Scientist: The target is a secretion system C-terminal sorting domain-containing protein from the FCB group: MPVNYPVIQAYPNPFNPTTVISFELPVSSLVNLAVYDVSGRLISTVVNGWRDAGVHEVTFDGSGLVSGIYIYQLDIGSHSASGKMVLMK

The starting nanobody, numbered sequentially like the target, is: EVQLVESGGGTVQPGGSLRLSCEVSGTISSNIDGGWDRQAPGKQRELVATIYKDGIKVYADSVKGRFAISRDKDKNTVYLEMNNLKPEDTAVYYCDVDSITSSNGFNIFSWGQGTQVTVSS

A model of the two together, with the target as the first chain:
């Protein structure tokens, strides 16, 4: 895995209506991965639970959502990462 | 901590040009994804442009051919050149940045407080 790649990313981005959120854990951790809209409203908790170290991929389905900006946030204890996803139906 | 300073907004006539700047500072690596979003009154915030750390650029259809996103990695600054501006481009423009810390590779998404662009006849 390349140095300087983000810990978490979504591809495709922009997406319609699905994307894959991928993240890498350097050590096994308790993970919360959530998606929010721009107002901070929780849209979905995509991952909540223990995950082993390594690469994880999860599908996010935006088919029930309006086109717009969504924010994913990964929390793994003392660290967090976040990014923007754009749904373009 | 990442800090964003946006500048370059203002009022112009239709057909005019503006250049938005977003200077990024804080404890970050030099490899950042940058972008611009906008929100007009009563409208949802929408993507305008994104520049990825590898140099790939993505634009909303409504701005293709008129807007150009770029970056100066030495200054950690993201730019948006806006040409042939139209009244429908009137909005608050927000810089957004995905940055990576050099020590652990964690990305931090941030965006600024916005700069007003007004295109009026």
């Amino acid at each position: 895995m390349p140095v300087n790649y983000p810990v978490i990313q979504a591809y495709p981005n922009p997406f319609n209506p699905t994307t894959v959120i991928s993240f890498e854990l350097p050590v096994s951790s308790l993970v919360n991965l959530a998606v929010y809209d721009v107002s901070g409203r929780l849209i979905s908790t995509v991952v909540n639970g223990w995950r082993d170290a390594g690469v994880h991929e999860v599908t996010f389905d935006g088919s029930g959502l309006v086109s717009g900006i969504y924010i994913y946030q990964l929390d793994i204890g003392s660290h967090s990462a976040s990014g923007k996803m754009v749904l373009m139906k | 901590e990442v800090q964003l300073v946006e500048s370059g907004g203002g009022t112009v006539q239709p057909g005019g040009s503006l250049r938005l700047s977003c200077e990024v500072s804080g404890t970050i690596s030099s490899n950042i994804d940058g972008g611009w979003d906008r929100q007009a009154p009563g409208k949802q915030r929408e993507l305008v442009a994104t520049i990825y750390k590898d140099g790939i650029k993505v634009y909303a259809d409504s701005v293709k051919g008129r807007f150009a996103i770029s970056r100066d990695k030495d200054k950690n600054t993201v730019y948006l050149e806006m040409n042939n501006l139209k009244p429908e481009d009137t909005a608050v423009y927000y810089c957004d940045v995905d940055s990576i810390t050099s020590s652990n590779g964690f990305n931090i998404f941030s965006w600024g407080q916005g700069t007003q662009v007004t295109v009026s006849s």

Colleague: All structures and binding changes here are computed predictions, not measurements.

Scientist: Would a candidate with Tyr52Asp in CDR2 and Gly105Leu in CDR3 outcompete the starting design?

Colleague: No, it is predicted to lose. Tyr52 only grazes target Asn13, while Gly105 forms a backbone hydrogen bond with target Val7. The candidate has no reliable pose. Leucine may restrict a bend that glycine allows, though either mutation could be responsible.

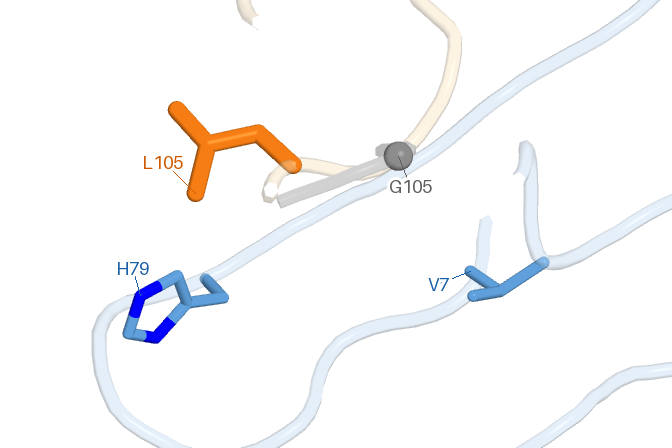
Gly105Leu near target Val7 and His79, with old side chains gray, new ones orange and target residues blue. Throughout, dashed lines are the polar contacts of just the one model drawn; the text goes by what most predictions agree on, which may be fewer bonds.

Scientist: Would adopting Phe106Ile and Phe109Leu, both in CDR3, improve our binder?

Colleague: No, a large setback is predicted. Phe106 rests against target Val7, Ile76 and His79, and Phe109 covers target Ile71 and the Ser82–Lys84 stretch of strand. No convincing complex emerges, perhaps because the smaller side chains cannot cover the same surface.

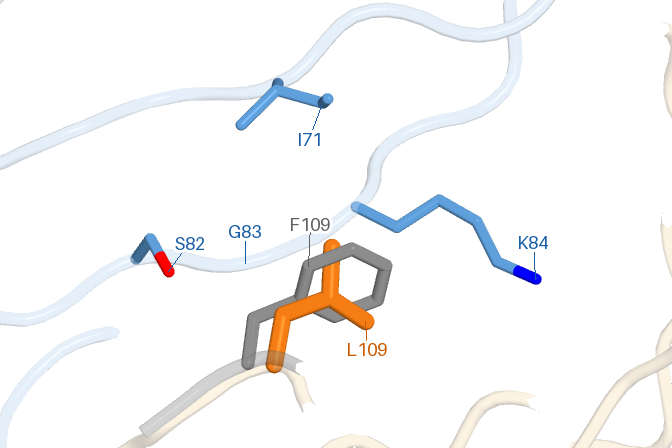
Phe109Leu beside target Ile71, Ser82, Gly83 and Lys84.

Scientist: Is Tyr52Gln with Asn104His, in CDR3, an improvement?

Colleague: No, a predicted step backward, with an uncertain pose. Tyr52 just brushes target Asn13, as Asn104 does target Val7 and His79, so the original contacts explain little.

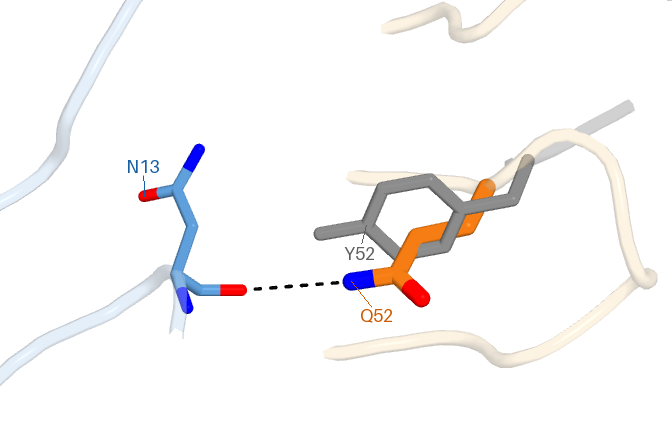
Tyr52Gln near target Asn13.

Scientist: Does Asn31Gln in CDR1 with Phe109Asp make a stronger binder?

Colleague: No, a much weaker one in the model, with no dependable pose. Asn31 has no lasting target contact, so I suspect position 109, where a short, charged group replaces the ring against hydrophobic target Ile71.

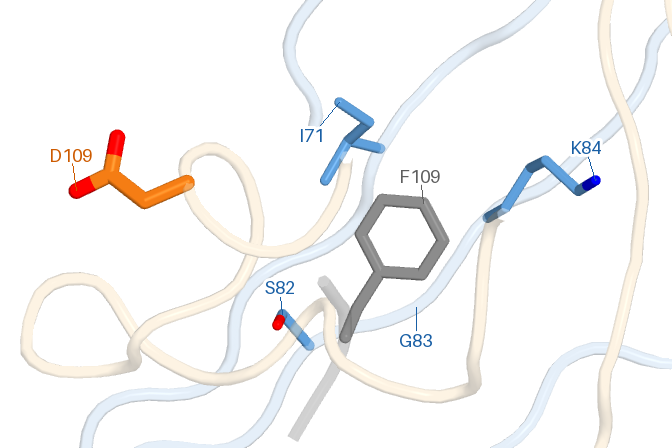
Phe109Asp laid onto the earlier design's pose, with target Ile71, Ser82, Gly83 and Lys84.

Scientist: Imagine changing only Asn107Phe and Phe109Thr in CDR3. How would affinity compare?

Colleague: Predicted affinity is far lower, and placement is uncertain. Asn107 hydrogen-bonds to the target backbone at Val7, Ile8 and Ser82. A phenylalanine side chain cannot make such bonds, and threonine offers little of Phe109's packing surface.

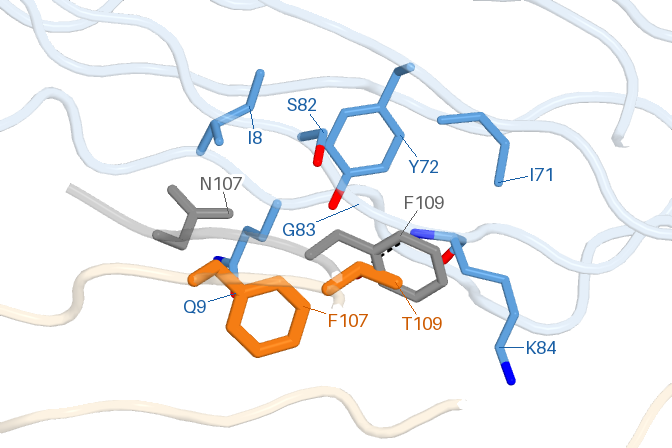
Asn107Phe and Phe109Thr among target Ile8, Tyr72 and Ser82–Lys84.

Scientist: Would Ile100Asn and Asn107Ile, both in CDR3, outcompete the start?

Colleague: No, they are expected to lose badly. Ile100 lies against target Asn4, Tyr5 and Pro6. The pair makes that packing residue polar and removes the hydrogen-bonding amide at 107; either might explain why no clear pose results.

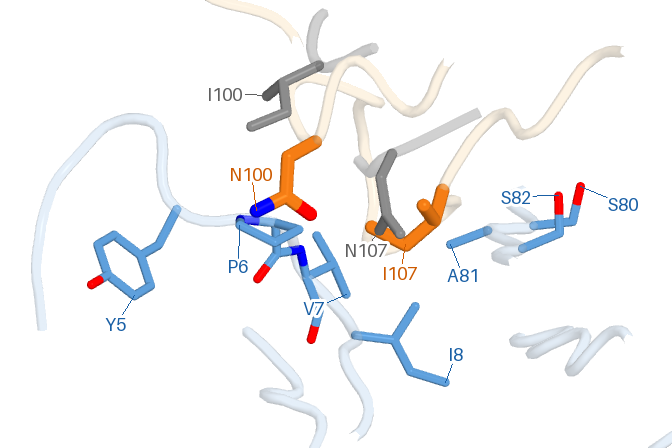
Asn107Ile and Ile100Asn laid onto the earlier design's pose, near target Tyr5–Ile8 and Ser82.

Scientist: Would switching to Phe106Leu and Asn107Arg help?

Colleague: Yes, an improvement is predicted, making this the best design so far. Position 106 trades target Val7 and Ile76 for Tyr5 and Pro6, keeping His79. Arg107 retains the hydrogen bond to target Ile8's backbone and the backbone pairing with Ser82. It loses the Val7 bond but packs against Ile8 and Ser82 and adds a bond to Tyr72. Its long reach and polar tip may suit these strands, though the leucine could share the credit.

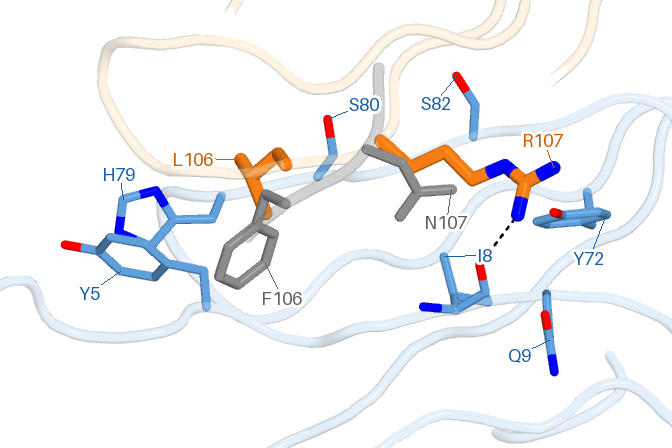
Asn107Arg and Phe106Leu with target Tyr5, Ile8, Tyr72, His79 and Ser82.

Scientist: Does adding Asn104Ser and Arg107Gln improve on that design?

Colleague: No, the prediction is a step backward. Asn104 now leans on target Tyr5, a contact serine loses. Gln107 keeps the hydrogen bonds to target Tyr72 and Ser82, but loses the Ile8 bond and arginine's packing. Both replacements may simply be too short.

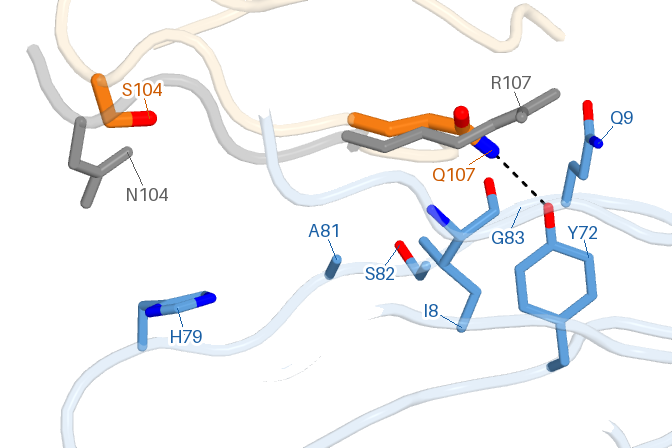
Arg107Gln and Asn104Ser near target Ile8, Tyr72 and Ser82.

Scientist: Is a candidate with Tyr52Phe and Asn104Thr a stronger binder?

Colleague: Yes, much stronger by prediction, and both mutations carry forward. In the preceding best design, Tyr52 hydrogen-bonds to target Asn13's backbone and packs against Asn13 and Pro14. Phenylalanine gives up the bond, keeps the packing and adds target Val86, which binder Thr50 now touches too. Thr104 stays against target Tyr5. Dropping the hydroxyl may let CDR2 settle onto this largely nonpolar patch, though neither mutation is tested alone.

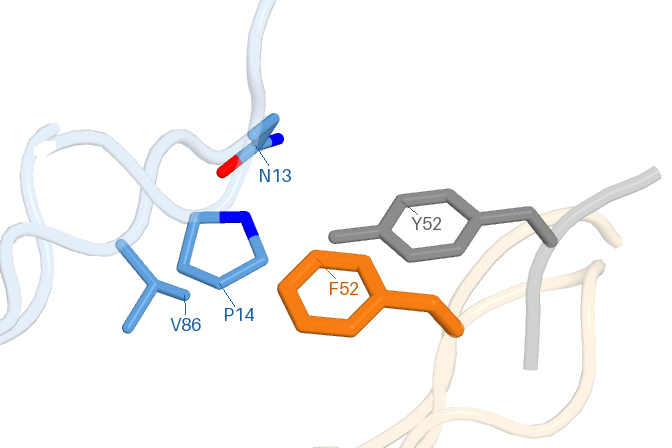
Tyr52Phe beside target Asn13, Pro14 and Val86.

Scientist: Suppose the best design so far differs only by Asp96Thr and Arg107His in CDR3. What happens to affinity?

Colleague: Computed affinity falls sharply, with no trustworthy pose. Asp96 forms a salt bridge with target Lys84, which neutral threonine cannot do. Histidine also lacks arginine's reach across target Ile8, Tyr72 and Ser82.

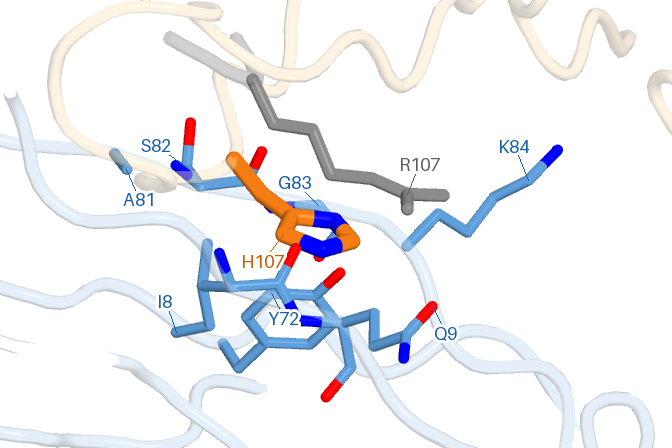
Arg107His laid onto the earlier design's pose, with target Ile8, Tyr72 and Ser82–Lys84.

Scientist: Would Thr50Asn in CDR2 with Phe109Ile outcompete the best design so far?

Colleague: No, it is predicted to lose heavily. Asn50 keeps threonine's hydrogen bond to target Lys84 but loses Val86. Ile109 still touches target Ile71, Ser82 and Lys84, but loses Gly83 and a backbone pairing with Ser82. Framework Trp111 also loses target Val38. A flat ring may fit over glycine, which has no side chain, better than a branched group does.

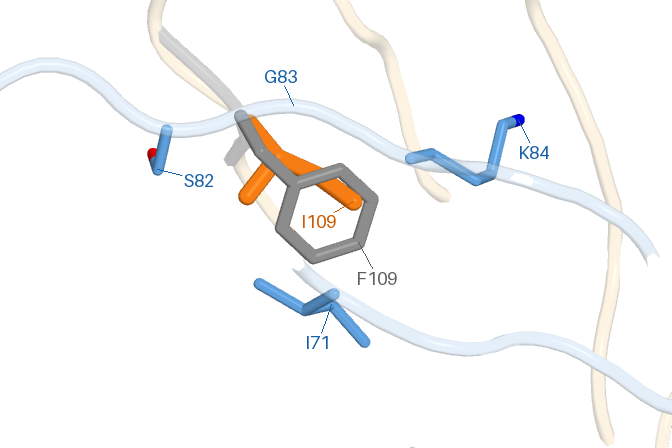
Phe109Ile with target Ile71, Ser82, Gly83 and Lys84.

Scientist: Would taking Ile56Leu in CDR2 and Thr101Leu in CDR3 improve our binder?

Colleague: Yes, the model favors them, so this becomes the best design so far. Ile56 has no consistent target contact, whereas leucine, branching farther from the backbone, reaches target Pro14. That extra nonpolar packing may explain the gain. Position 101 makes no stable target contact either way, so its contribution is unclear.

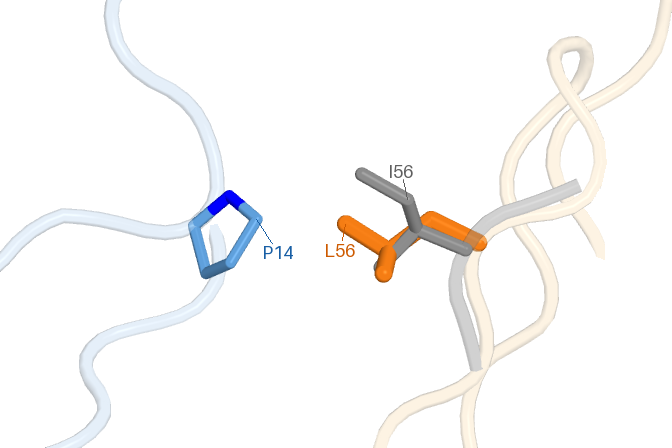
Ile56Leu near target Pro14.

Scientist: Are Asp98Gln and Thr104Asn, both in CDR3, an improvement?

Colleague: No, a large predicted step backward, without a reliable pose. Asp98 packs against target Gly83 and Lys84 and hydrogen-bonds to Lys84's backbone; glutamine is longer and uncharged. Thr104 touches target Tyr5, but so does asparagine in earlier designs, which makes position 98 the likelier cause.

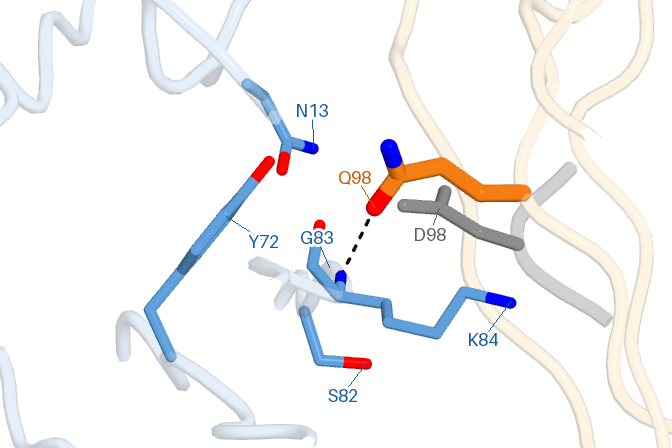
Asp98Gln near target Asn13, Tyr72 and Ser82–Lys84.

Scientist: Do Thr50Ala and Arg107Trp give a stronger binder?

Colleague: No, a far weaker one is predicted, and its placement is unresolved. Alanine cannot make Thr50's hydrogen bond to target Lys84 and offers less surface to Val86. Rigid tryptophan may not fit where flexible arginine lies along target Ile8, Tyr72, Ser82 and Gly83.

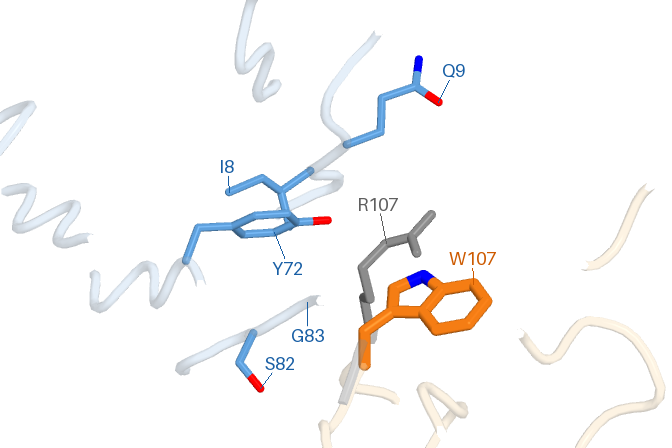
Arg107Trp among target Ile8, Gln9, Tyr72, Ser82 and Gly83.

Scientist: Imagine only Gly34Leu in CDR1 and Thr104Arg. How would affinity compare?

Colleague: It is expected to be lower. Position 34 still only skims target Lys84, and 104 still touches target Tyr5. Elsewhere, framework Asp37 gains target Ile69, while binder Arg107 loses its packing on target Ser82 and Gly83. The added bulk may shift CDR3 indirectly.

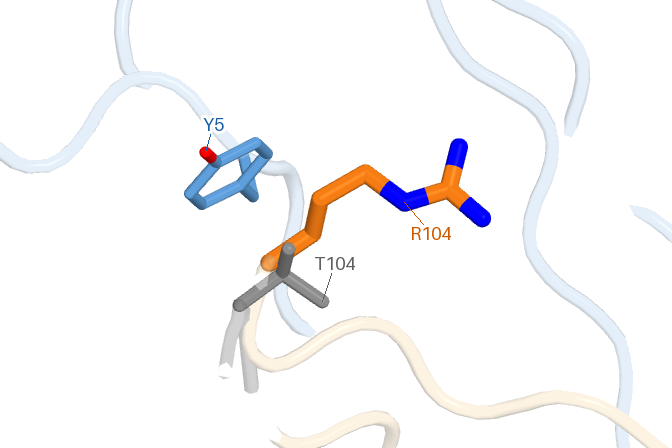
Thr104Arg beside target Tyr5.

Scientist: Would Phe52Asn and Val58Ile, both in CDR2, outcompete the best design so far?

Colleague: No, they are predicted to lose by a wide margin. Phe52 covers target Asn13, Pro14 and Val86, while asparagine hardly reaches Asn13. Ile58 keeps target Met88 and adds Pro14, but binder Leu47 loses target Gly68 and binder Thr50 loses Val86. The ring probably supports this whole patch, consistent with the earlier aspartate and glutamine candidates.

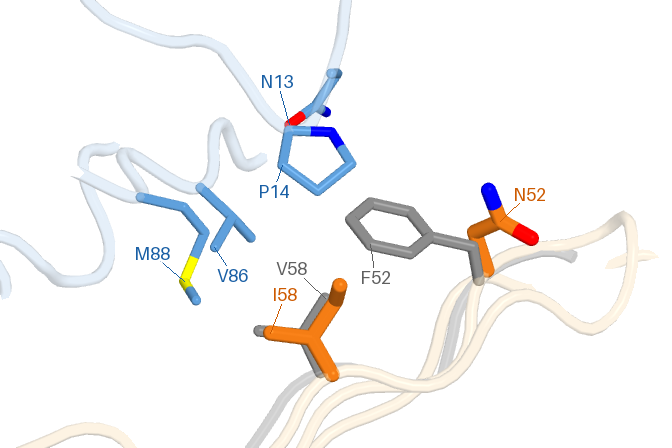
Val58Ile and Phe52Asn with target Asn13, Pro14, Val86 and Met88.

Scientist: Would switching to Thr104Val and Phe109Glu help?

Colleague: No, a major setback is predicted, with no credible pose. Valine keeps roughly the shape of the threonine against target Tyr5. Glutamate is the likelier problem, replacing the ring over target Ile71 and Gly83 with a charge, even though target Lys84 is nearby.

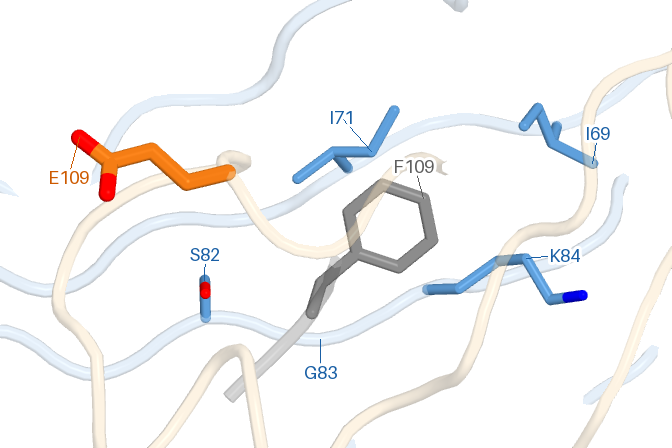
Phe109Glu laid onto the earlier design's pose, with target Ile69, Ile71 and Ser82–Lys84.

Scientist: Which design is best overall?

Colleague: The one carrying Tyr52Phe, Ile56Leu, Thr101Leu, Asn104Thr, Phe106Leu and Asn107Arg, which has a confidently modelled interface and is predicted to bind far better than the start: EVQLVESGGGTVQPGGSLRLSCEVSGTISSNIDGGWDRQAPGKQRELVATIFKDGLKVYADSVKGRFAISRDKDKNTVYLEMNNLKPEDTAVYYCDVDSILSSTGLRIFSWGQGTQVTVSS

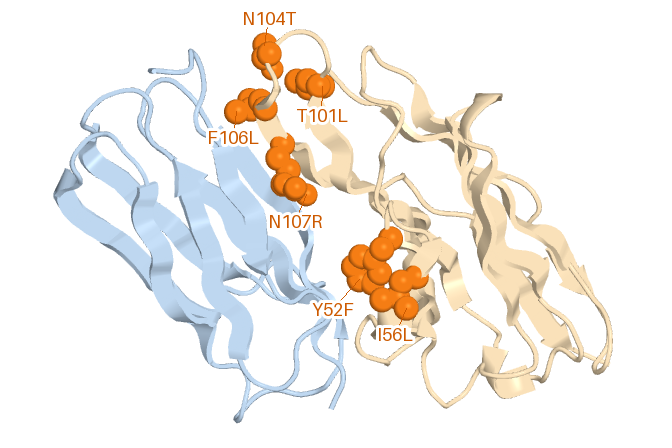
The whole final complex, with the target pale blue, the binder pale orange and side chains differing from the start as orange spheres.

Scientist: What does this target want from a binder?

Colleague: The predictions favor a CDR3 running along the target's Ser82–Lys84 strand, with binder residues 107 to 109 making backbone hydrogen bonds to Ser82. On the binder, they favor long, polar Arg107 against target Ile8 and Tyr72, and aromatic Phe109 over target Ile71 and Gly83. Target Lys84 is met by binder Asp96's charge and by hydrogen bonds from Thr50 and Asp98.

Around that center, they favor mostly nonpolar packing: binder Phe52, Leu56 and Val58 on the target's Pro14, Val86 and Met88 patch, binder Thr104 and Leu106 at target Tyr5, and framework Leu47 and Trp111 across target Ile69, Val38 and Ile71.

Because the mutations come in pairs, individual preferences remain inferences. Still, the predictions argue against smaller polar residues at binder position 52, rings or short nonpolar groups at 107, removing the charge at 96 or 98, and giving up the ring at 109.